The target is 1,4-dihydroxy-2-naphthoyl-CoA hydrolase from Planctomycetota, or possibly one domain of it. The site combines an exposed strand edge, a neighbouring helical patch rich in aromatic side chains, and a flank bearing positive charges. The binder is a 65-residue miniprotein. All structures and outcomes here are computed, and none has been measured.

Target sequence: MGPFRWERRVEFCETDAAGIAHFSSLFQYMEQAEHALLRSVGASVFSHDEHSVTWPRVHVQADFLGPATFEDTVSIEVRILKIGSSSIRYGFALHGPRGPVAKGESVSVCCRRVRDPNGMVTLEKVSVPASLHSALTPYLA

Starting binder: GRHITLNEETFRAYEAEYRREHRFFSEAARRGDREAQRRVAALEESYARFSRMKANFPPNMPYDD

Computed backbone of the complex, before any changes:
Amino acid sequence: MGPFRWERRVEFCETDAAGIAHFSSLFQYMEQAEHALLRSVGASVFSHDEHSVTWPRVHVQADFLGPATFEDTVSIEVRILKIGSSSIRYGFALHGPRGPVAKGESVSVCCRRVRDPNGMVTLEKVSVPASLHSALTPYLA
Amino acid sequence: GRHITLNEETFRAYEAEYRREHRFFSEAARRGDREAQRRVAALEESYARFSRMKANFPPNMPYDD
Repeated sequence: MGPFRWERRVEFCETDAAGIAHFSSLFQYMEQAEHALLRSVGASVFSHDEHSVTWPRVHVQADFLGPATFEDTVSIEVRILKIGSSSIRYGFALHGPRGPVAKGESVSVCCRRVRDPNGMVTLEKVSVPASLHSALTPYLA
Repeated sequence: GRHITLNEETFRAYEAEYRREHRFFSEAARRGDREAQRRVAALEESYARFSRMKANFPPNMPYDD
């Protein structure tokens, strides 16, 4: 199966004074595309249920290859590079109307929320759910 | 092409850039410059989104690679 594909338009607030999307906005596009993939396979990245998993990011990097400007449509391809015991590594390729914009990677870790006796919430690593692992396999690069 | 890894140093550098840009446009915005006013609002919105992304980076969580 090919990569997961998602699109969005560059909005004014995402650009600098020259009308070029800032690198921080491009990282947000990658996050949004990752969430869109997870949503498409029935996984939620935000839940108030204390038995659900959460996905903190522990690594994010990208190479910025060319500009995206206000009103451009940016397409984002998402691939799964690796499914570890408690982690998922994603690959991203961003393209605009004039060619490649960025290529990135992120790692998220599967955690549950643990409440201590003082009411503080901490994160504990847990295994990637088997159903999610199976659902993501078609996107393995 | 420019390579960026998100970490404490890059978050700090971006915050410093944001504060410089915000200060720069805020002077003109206070004088009634409409373009500067729109730019300040855009900067604030973008920084709020970036701050939420930063908050999702827990310190020192080991992982398989």

Step 1 applies p.Ala42Met, p.Phe57Tyr and p.Asp64Lys to the binder. Ala42 rests on target Phe12 and Cys13, Phe57 lies against target Arg57, Val58 and Val60, and the Asp64 backbone hydrogen-bonds to target Ser87. The variant is predicted to be a far weaker hit than the start. These contacts all survive and Tyr57 adds target His59, so they do not explain the drop. Placing a lysine near target Lys82 and Arg89 may be unfavourable.

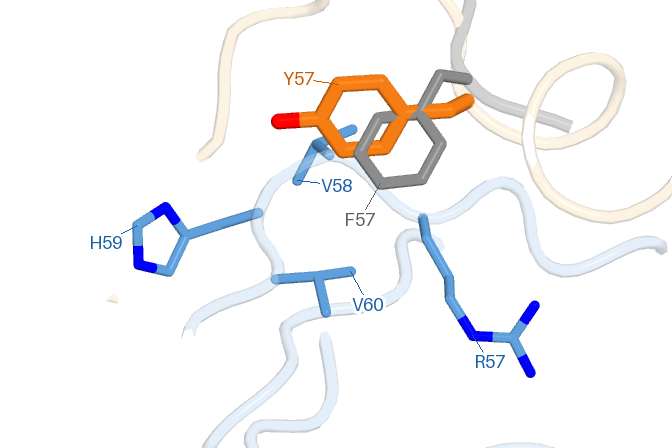
Close-up of p.Phe57Tyr with target Arg57, Val58, His59 and Val60, showing the old side chain in gray, the new one in orange and the target in blue. Dashes in these pictures mark polar contacts in a single prediction; only those that persist from model to model count as bonds in the text.

Step 2 tries p.Arg2Leu, p.Ile4Val and p.Arg39Ile. Binder Arg2 and Ile4 pair through their backbones with target Phe64 and Ala62, and Ile4 nestles among target Phe23, Phe27 and Phe64. Binder Arg39 touches target Phe12 and hydrogen-bonds to the Thr15 and Asp16 backbone. The modelled interface is likely far worse than the start's, and the binder has no reliable placement. Valine may underfill the aromatic patch, and isoleucine cannot supply arginine's hydrogen bonds.

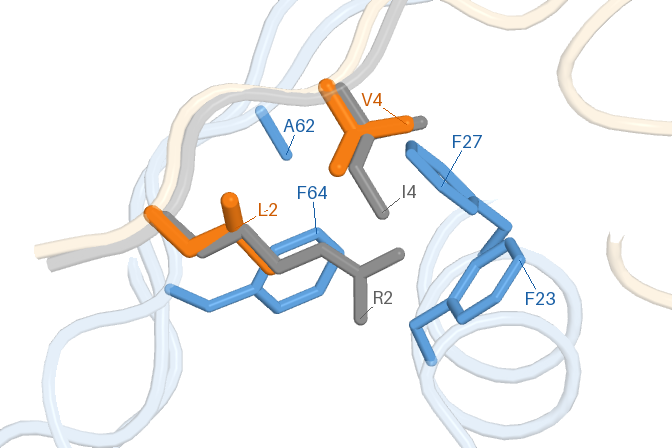
Close-up of p.Ile4Val and p.Arg2Leu with target Phe23, Phe27, Ala62 and Phe64.

Step 3 combines p.Leu6Met, p.Glu17Pro and p.Ala42Val. Binder Leu6 contacts target Phe27 and Val60 and pairs with the Val60 backbone, Glu17 hydrogen-bonds to target His22, and Ala42 meets target Phe12 and Cys13. The variant behaves in prediction as a severely compromised binder, with no settled position. Proline removes a backbone hydrogen-bond donor and may disrupt the first helix.

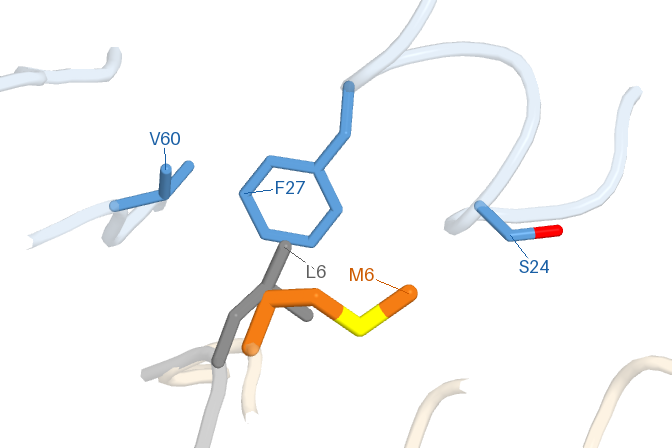
Close-up of p.Leu6Met with target Ser24, Phe27 and Val60.

Step 4 makes p.Leu6Tyr and p.Glu45Val, where the binder touches target Phe27 and Val60, and target Cys13, respectively. For predicted binding, the pair is strongly detrimental. Again no dependable complex emerges, perhaps because tyrosine fits poorly beside the paired strands.

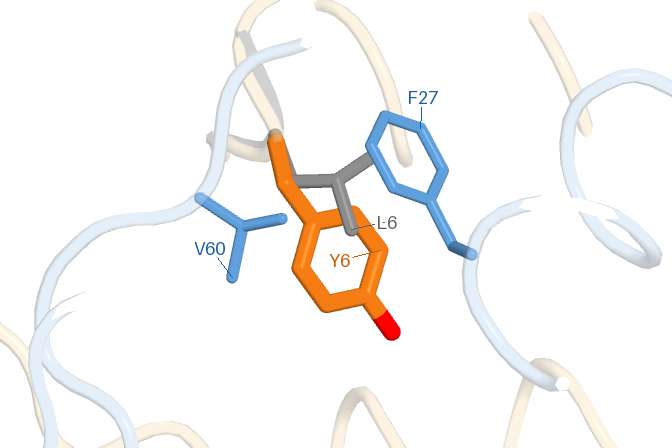
Close-up of p.Leu6Tyr with target Phe27 and Val60.

Step 5 brings p.Ala42Leu, p.Met61Leu and p.Asp65Glu. Binder Ala42 sits on target Phe12 and Cys13, while Met61 spans target Pro56, Val58, Val109, Cys111 and Leu123. Binder Asp65 forms a salt bridge with target Arg89 and a backbone hydrogen bond to Lys82. This is a far weaker predicted hit than the start. Glu65 keeps both links, but Leu42 loses Phe12 and Leu61 loses Cys111 and Leu123. Thinner packing could contribute.

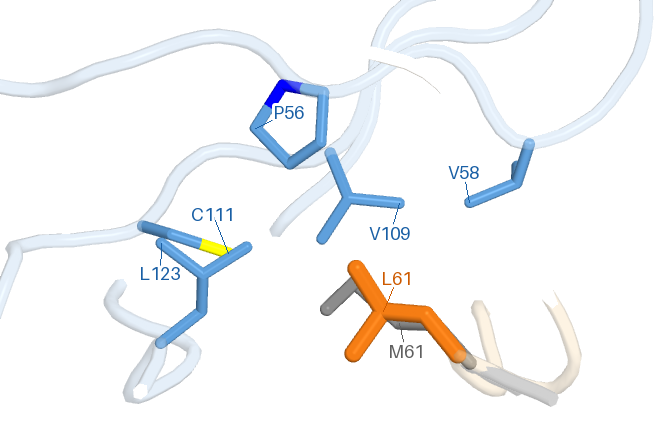
Close-up of p.Met61Leu with target Pro56, Val58, Val109, Cys111 and Leu123.

Step 6 tests p.Tyr14His and p.Arg49Phe. Binder Tyr14 covers target His22, Phe23 and Ser24 and hydrogen-bonds to Ser24, while Arg49 forms a salt bridge with target Glu14 and touches Gln28. The computed interface is likely worse than the start's. His14 keeps only its packing against Phe23 and Ser24, and Phe49 keeps only Gln28. The smaller ring and the lost charge pair are both plausible costs.

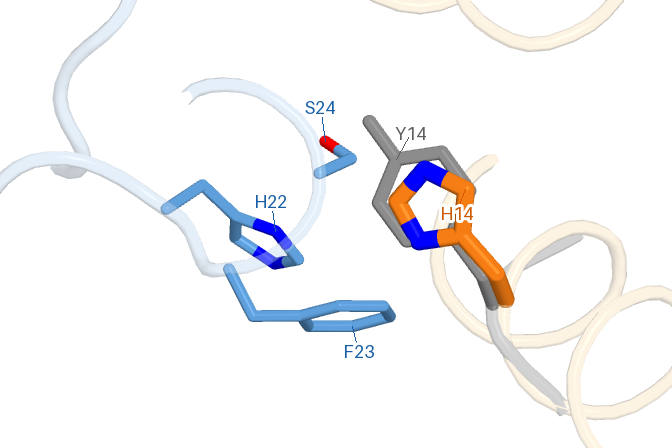
Close-up of p.Tyr14His with target His22, Phe23 and Ser24.

Step 7 changes the second helix with p.Glu45Leu, p.Arg49Gln and p.Met53Gly. The outgoing residues contact target Cys13, Glu14 and Gln28, and Phe27 and Gln28, respectively. The variant is modelled as a badly compromised binder and cannot be placed with confidence. Glycine probably leaves Phe27 less covered and loosens the helix, while glutamine cannot form a salt bridge.

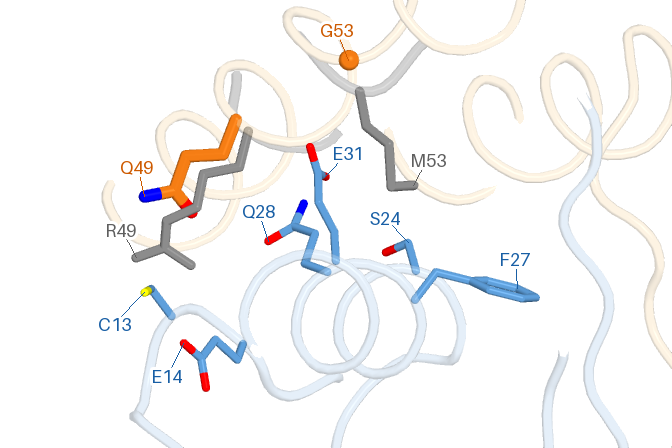
Close-up of p.Arg49Gln and p.Met53Gly with target Cys13, Glu14, Phe27 and Gln28.

Step 8 introduces p.Thr5Ile, p.Arg49Thr and p.Asp65Gln. Binder Thr5 only grazes target His59 to Gln61, whereas Arg49 and Asp65 pair with target Glu14 and Arg89. As far as predicted binding goes, the set is detrimental. Ile5 gains packing against Gln61, but both salt bridges vanish, as do the first helix's contacts with target His22. These losses seem to outweigh the gain.

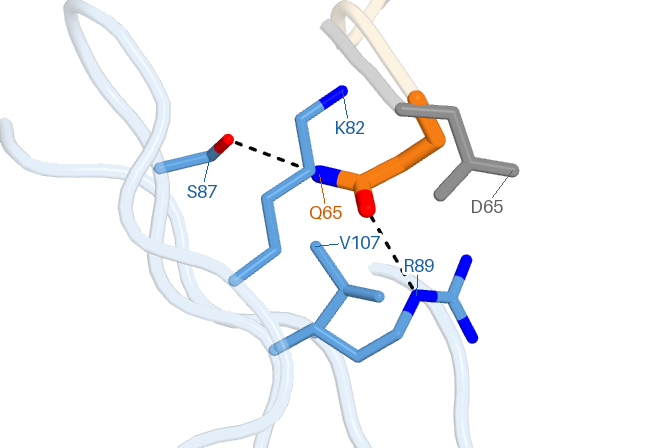
Close-up of p.Asp65Gln with target Lys82, Ser87, Arg89 and Val107.

Step 9 pairs p.Arg2Tyr with p.Met53Phe. Binder Arg2 holds target Phe64 through the backbone alone, and Met53 leans on target Phe27 and Gln28. The variant is predicted to be a far stronger hit than the start and becomes the best design so far. Tyr2 keeps the backbone bond and now packs against Phe64, while Phe53 extends its reach to target Glu31 and Arg57. Both rings probably bury more surface around exposed phenylalanines, though their shares cannot be separated. Binder Tyr14 meanwhile loses target Phe23 and its hydrogen bond to Ser24.

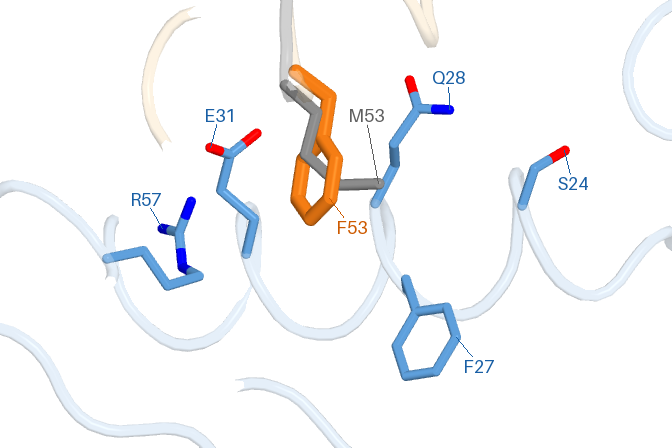
Close-up of p.Met53Phe with target Phe27, Gln28, Glu31 and Arg57.

Step 10 adds p.Asn56Gly and p.Met61Ile to that design. Binder Asn56 shares a backbone hydrogen bond with target Arg57, and Met61 fills the hydrophobic patch around target Val58 and Val109. The predicted interface is likely far worse than that of the best design so far. Gly56 makes no lasting contact, and Ile61 retains only target Pro56 and Val109. A flexible glycine at the helix end may unsettle the tail that follows.

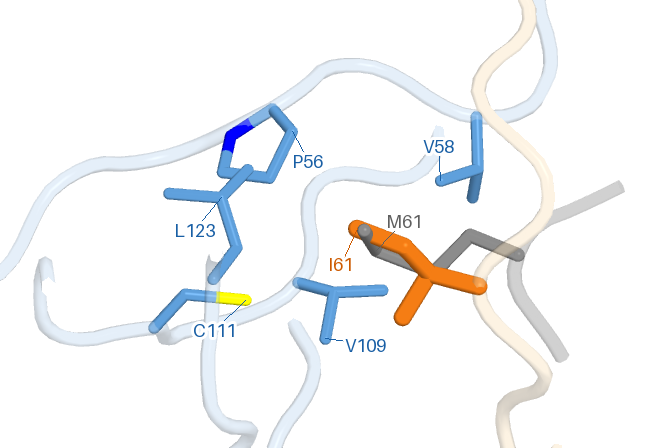
Close-up of p.Met61Ile with target Pro56, Val58, Val109, Cys111 and Leu123.

Step 11 tries p.Tyr2Val, p.Arg38His and p.Ala42Met. Binder Tyr2 lies on target Phe64, Arg38 and Ala42 both touch target Phe12, and Ala42 also meets Cys13. In the model this is a heavily compromised binder. His38 and Met42 still reach Phe12, but Val2 keeps only its backbone bond and Met42 loses Cys13. Binder Arg39 also gives up target Phe12 and Asp16, suggesting that the helix has shifted.

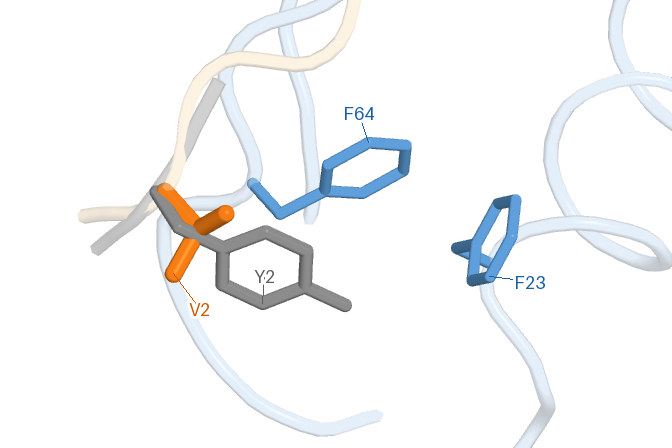
Close-up of p.Tyr2Val with target Phe23 and Phe64.

Step 12 makes p.Glu45Leu, p.Pro62Asp and p.Asp65Glu. Binder Glu45 touches target Cys13, Pro62 brushes target Lys125, and Asp65 engages target Lys82 and Arg89. The combination is predicted to be detrimental to binding. Yet Leu45 keeps Cys13, the Asp62 backbone bonds to Lys125, and Glu65 keeps its links and adds packing against Lys82. The contacts leave this decline unexplained.

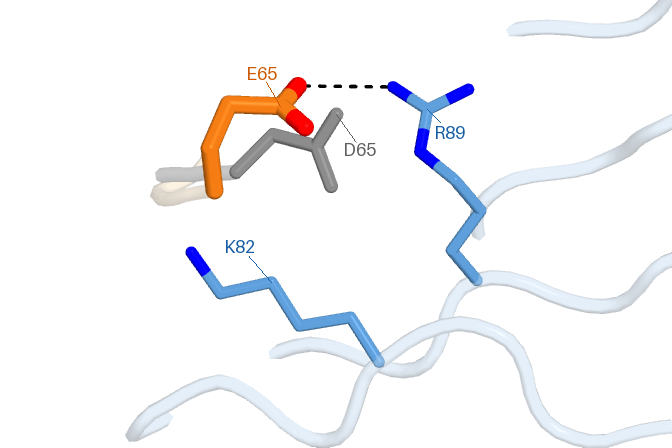
Close-up of p.Asp65Glu with target Lys82 and Arg89.

Step 13 combines p.Glu45Asp, p.Phe50Leu and p.Tyr63Phe. The original residues lie against target Cys13, Ser24, and the Val58, His59 and Val107 group, respectively. The computed result is a far weaker hit than the best design so far. Phe63 preserves its contacts, but Asp45 lets go and Leu50 scarcely reaches the target. Binder Tyr14 and Glu17 also lose target His22, so the smaller side chains may undermine the seating of both helices.

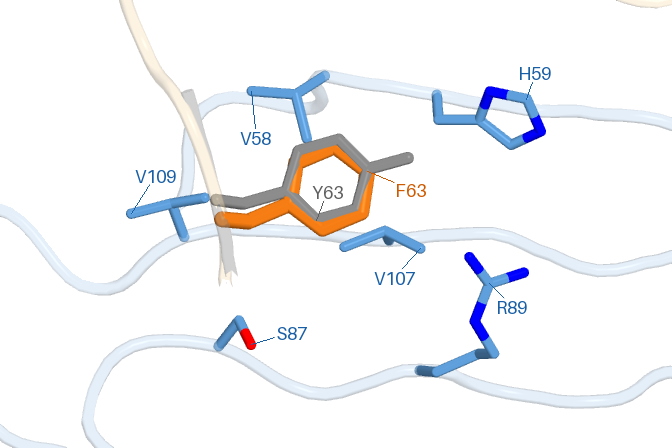
Close-up of p.Tyr63Phe with target Val58, His59, Val107 and Val109.

Step 14 brings p.Tyr2Leu, p.Leu6Val and p.Arg39Tyr. Binder Tyr2 contacts target Phe64, Leu6 contacts target Phe27 and Val60, and Arg39 hydrogen-bonds to the backbone of target Thr15 and Asp16. The modelled interface is likely far worse than that of the best design so far. Leu2 and Val6 keep their partners, whereas Tyr39 only skims the target loop, and binder Asp65 loses its salt bridge. Tyrosine seems a poor substitute for arginine's several hydrogen-bond donors.

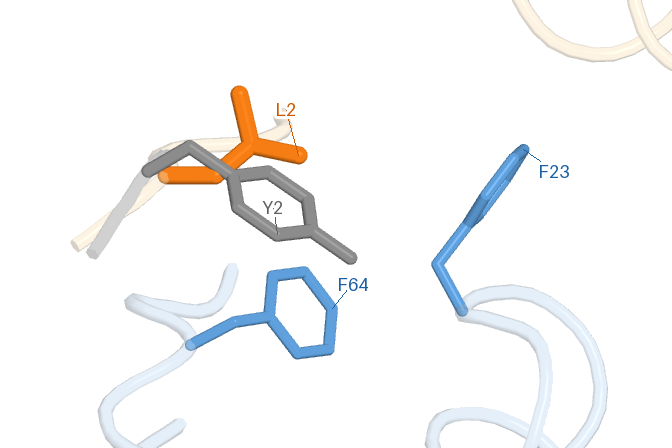
Close-up of p.Tyr2Leu with target Phe23 and Phe64.

Step 15 tests p.Tyr14Phe, p.Pro58His and p.Met61Ile. Binder Tyr14 now touches target His22 and Ser24, Pro58 rests on target Pro56, and Met61 stretches from Pro56 to target Leu123. The variant is modelled as an improved binder, and all three edits carry forward. Phe14 contacts target Phe23, Ser24 and Phe27, a largely nonpolar setting that should suit a ring without a hydroxyl. His58 has the backbone NH that proline lacks, and gains a backbone bond to target Arg57 and packing against Leu123. This may offset the shorter reach of Ile61, which holds target Pro56, Val58 and Val109. The same isoleucine appeared in step 10, so its own effect remains unclear.

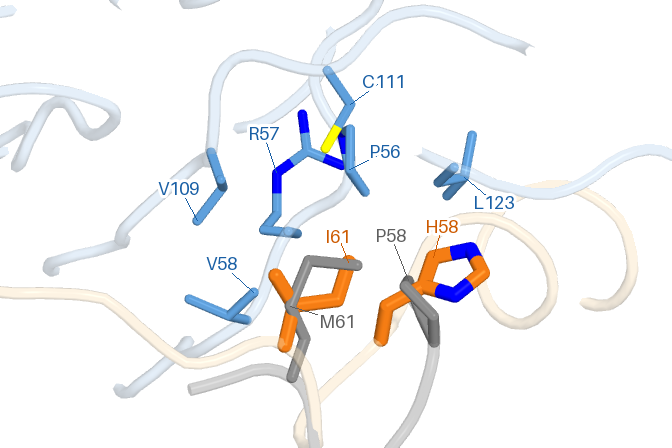
Close-up of p.Met61Ile and p.Pro58His with target Pro56, Arg57, Val58, Val109 and Leu123.

Step 16 introduces p.Thr10Val, p.Glu45Ile and p.Ser46Arg. Binder Thr10 has no consistent partner, Glu45 touches target Cys13, and Ser46 hydrogen-bonds to the Cys13 backbone. For predicted binding the set is beneficial, and it becomes the best design so far. Val10 reaches target Phe23, and Ile45 stays on Cys13. Arg46 bonds to the backbone of target Cys13 and Thr15 and lies against Cys13, Glu14 and His22. Its length and charge plausibly suit this acidic stretch, though no edit is isolated.

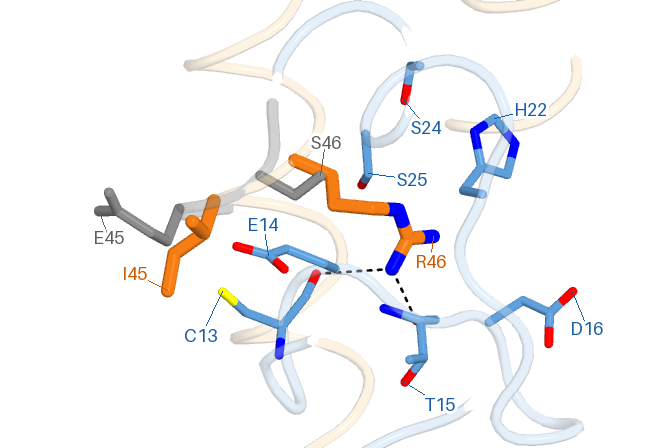
Close-up of p.Ser46Arg and p.Glu45Ile with target Cys13, Glu14, Thr15, Asp16 and His22.

Step 17 applies p.Leu6Ser, p.Arg39Pro and p.Phe53Ser. Binder Leu6 holds target Val60, Arg39 grips target Phe12 and the Thr15 to Ala17 loop, and Phe53 covers target Phe27, Glu31, Arg57 and Val60. The variant is predicted to be a far weaker hit, with no trustworthy docking position. The serines probably strip away two hydrophobic anchors, while proline may distort the second helix.

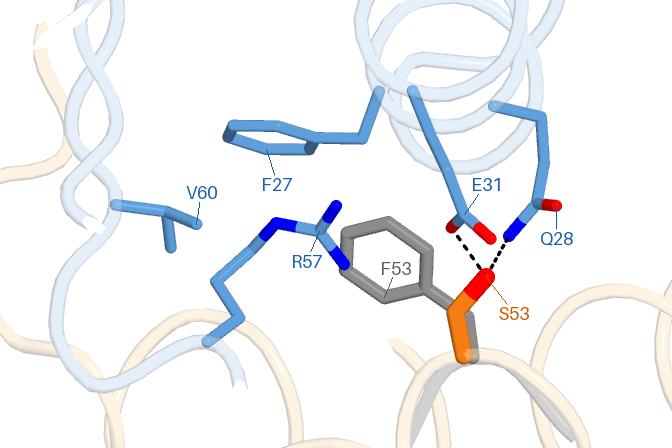
Close-up of p.Phe53Ser with target Phe27, Glu31, Arg57 and Val60.

The overall best is the design from step 16, carrying the edits of steps 9, 15 and 16. Its interface is modelled with confidence, and it is predicted to bind far better than the start.

Final binder: GYHITLNEEVFRAFEAEYRREHRFFSEAARRGDREAQRRVAALEIRYARFSRFKANFHPNIPYDD

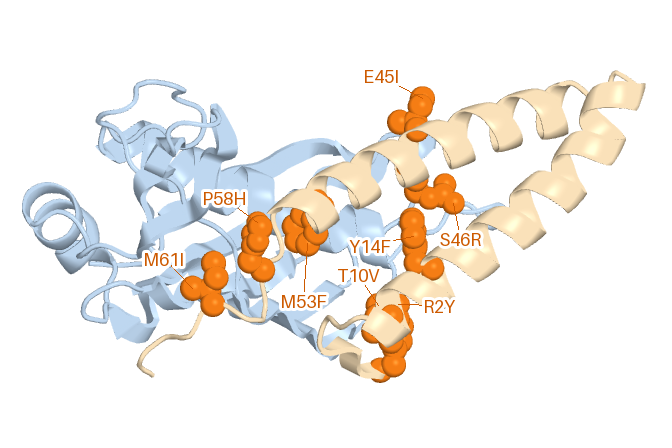
The whole final complex, with the target in pale blue, the binder in pale orange and side chains that differ from the start as orange spheres.

The predictions favor a binder that pairs its backbone with target Val60, Ala62 and Phe64 through positions 6, 4 and 2, and with target Arg57 through positions 56 and 58. Target Phe23, Phe27 and Phe64 appear to want hydrophobic cover, supplied by aromatics at binder positions 2, 14, 50 and 53 and aliphatics at 4 and 10. Binder Leu6 and Phe57 cover target Val60, and Ile61 and Tyr63 cover Val58. The polar regions favor arginines at binder 39 and 46 for the target backbone between Cys13 and Asp16, Arg49 opposite target Glu14, and Asp65 opposite target Arg89.

The predictions argue against enlarging binder Ala42, replacing Leu6 or Arg39, removing either salt bridge, shrinking positions 50 or 53, and putting proline or glycine into the helices. Because every step changes several residues together, these preferences are inferences from combinations.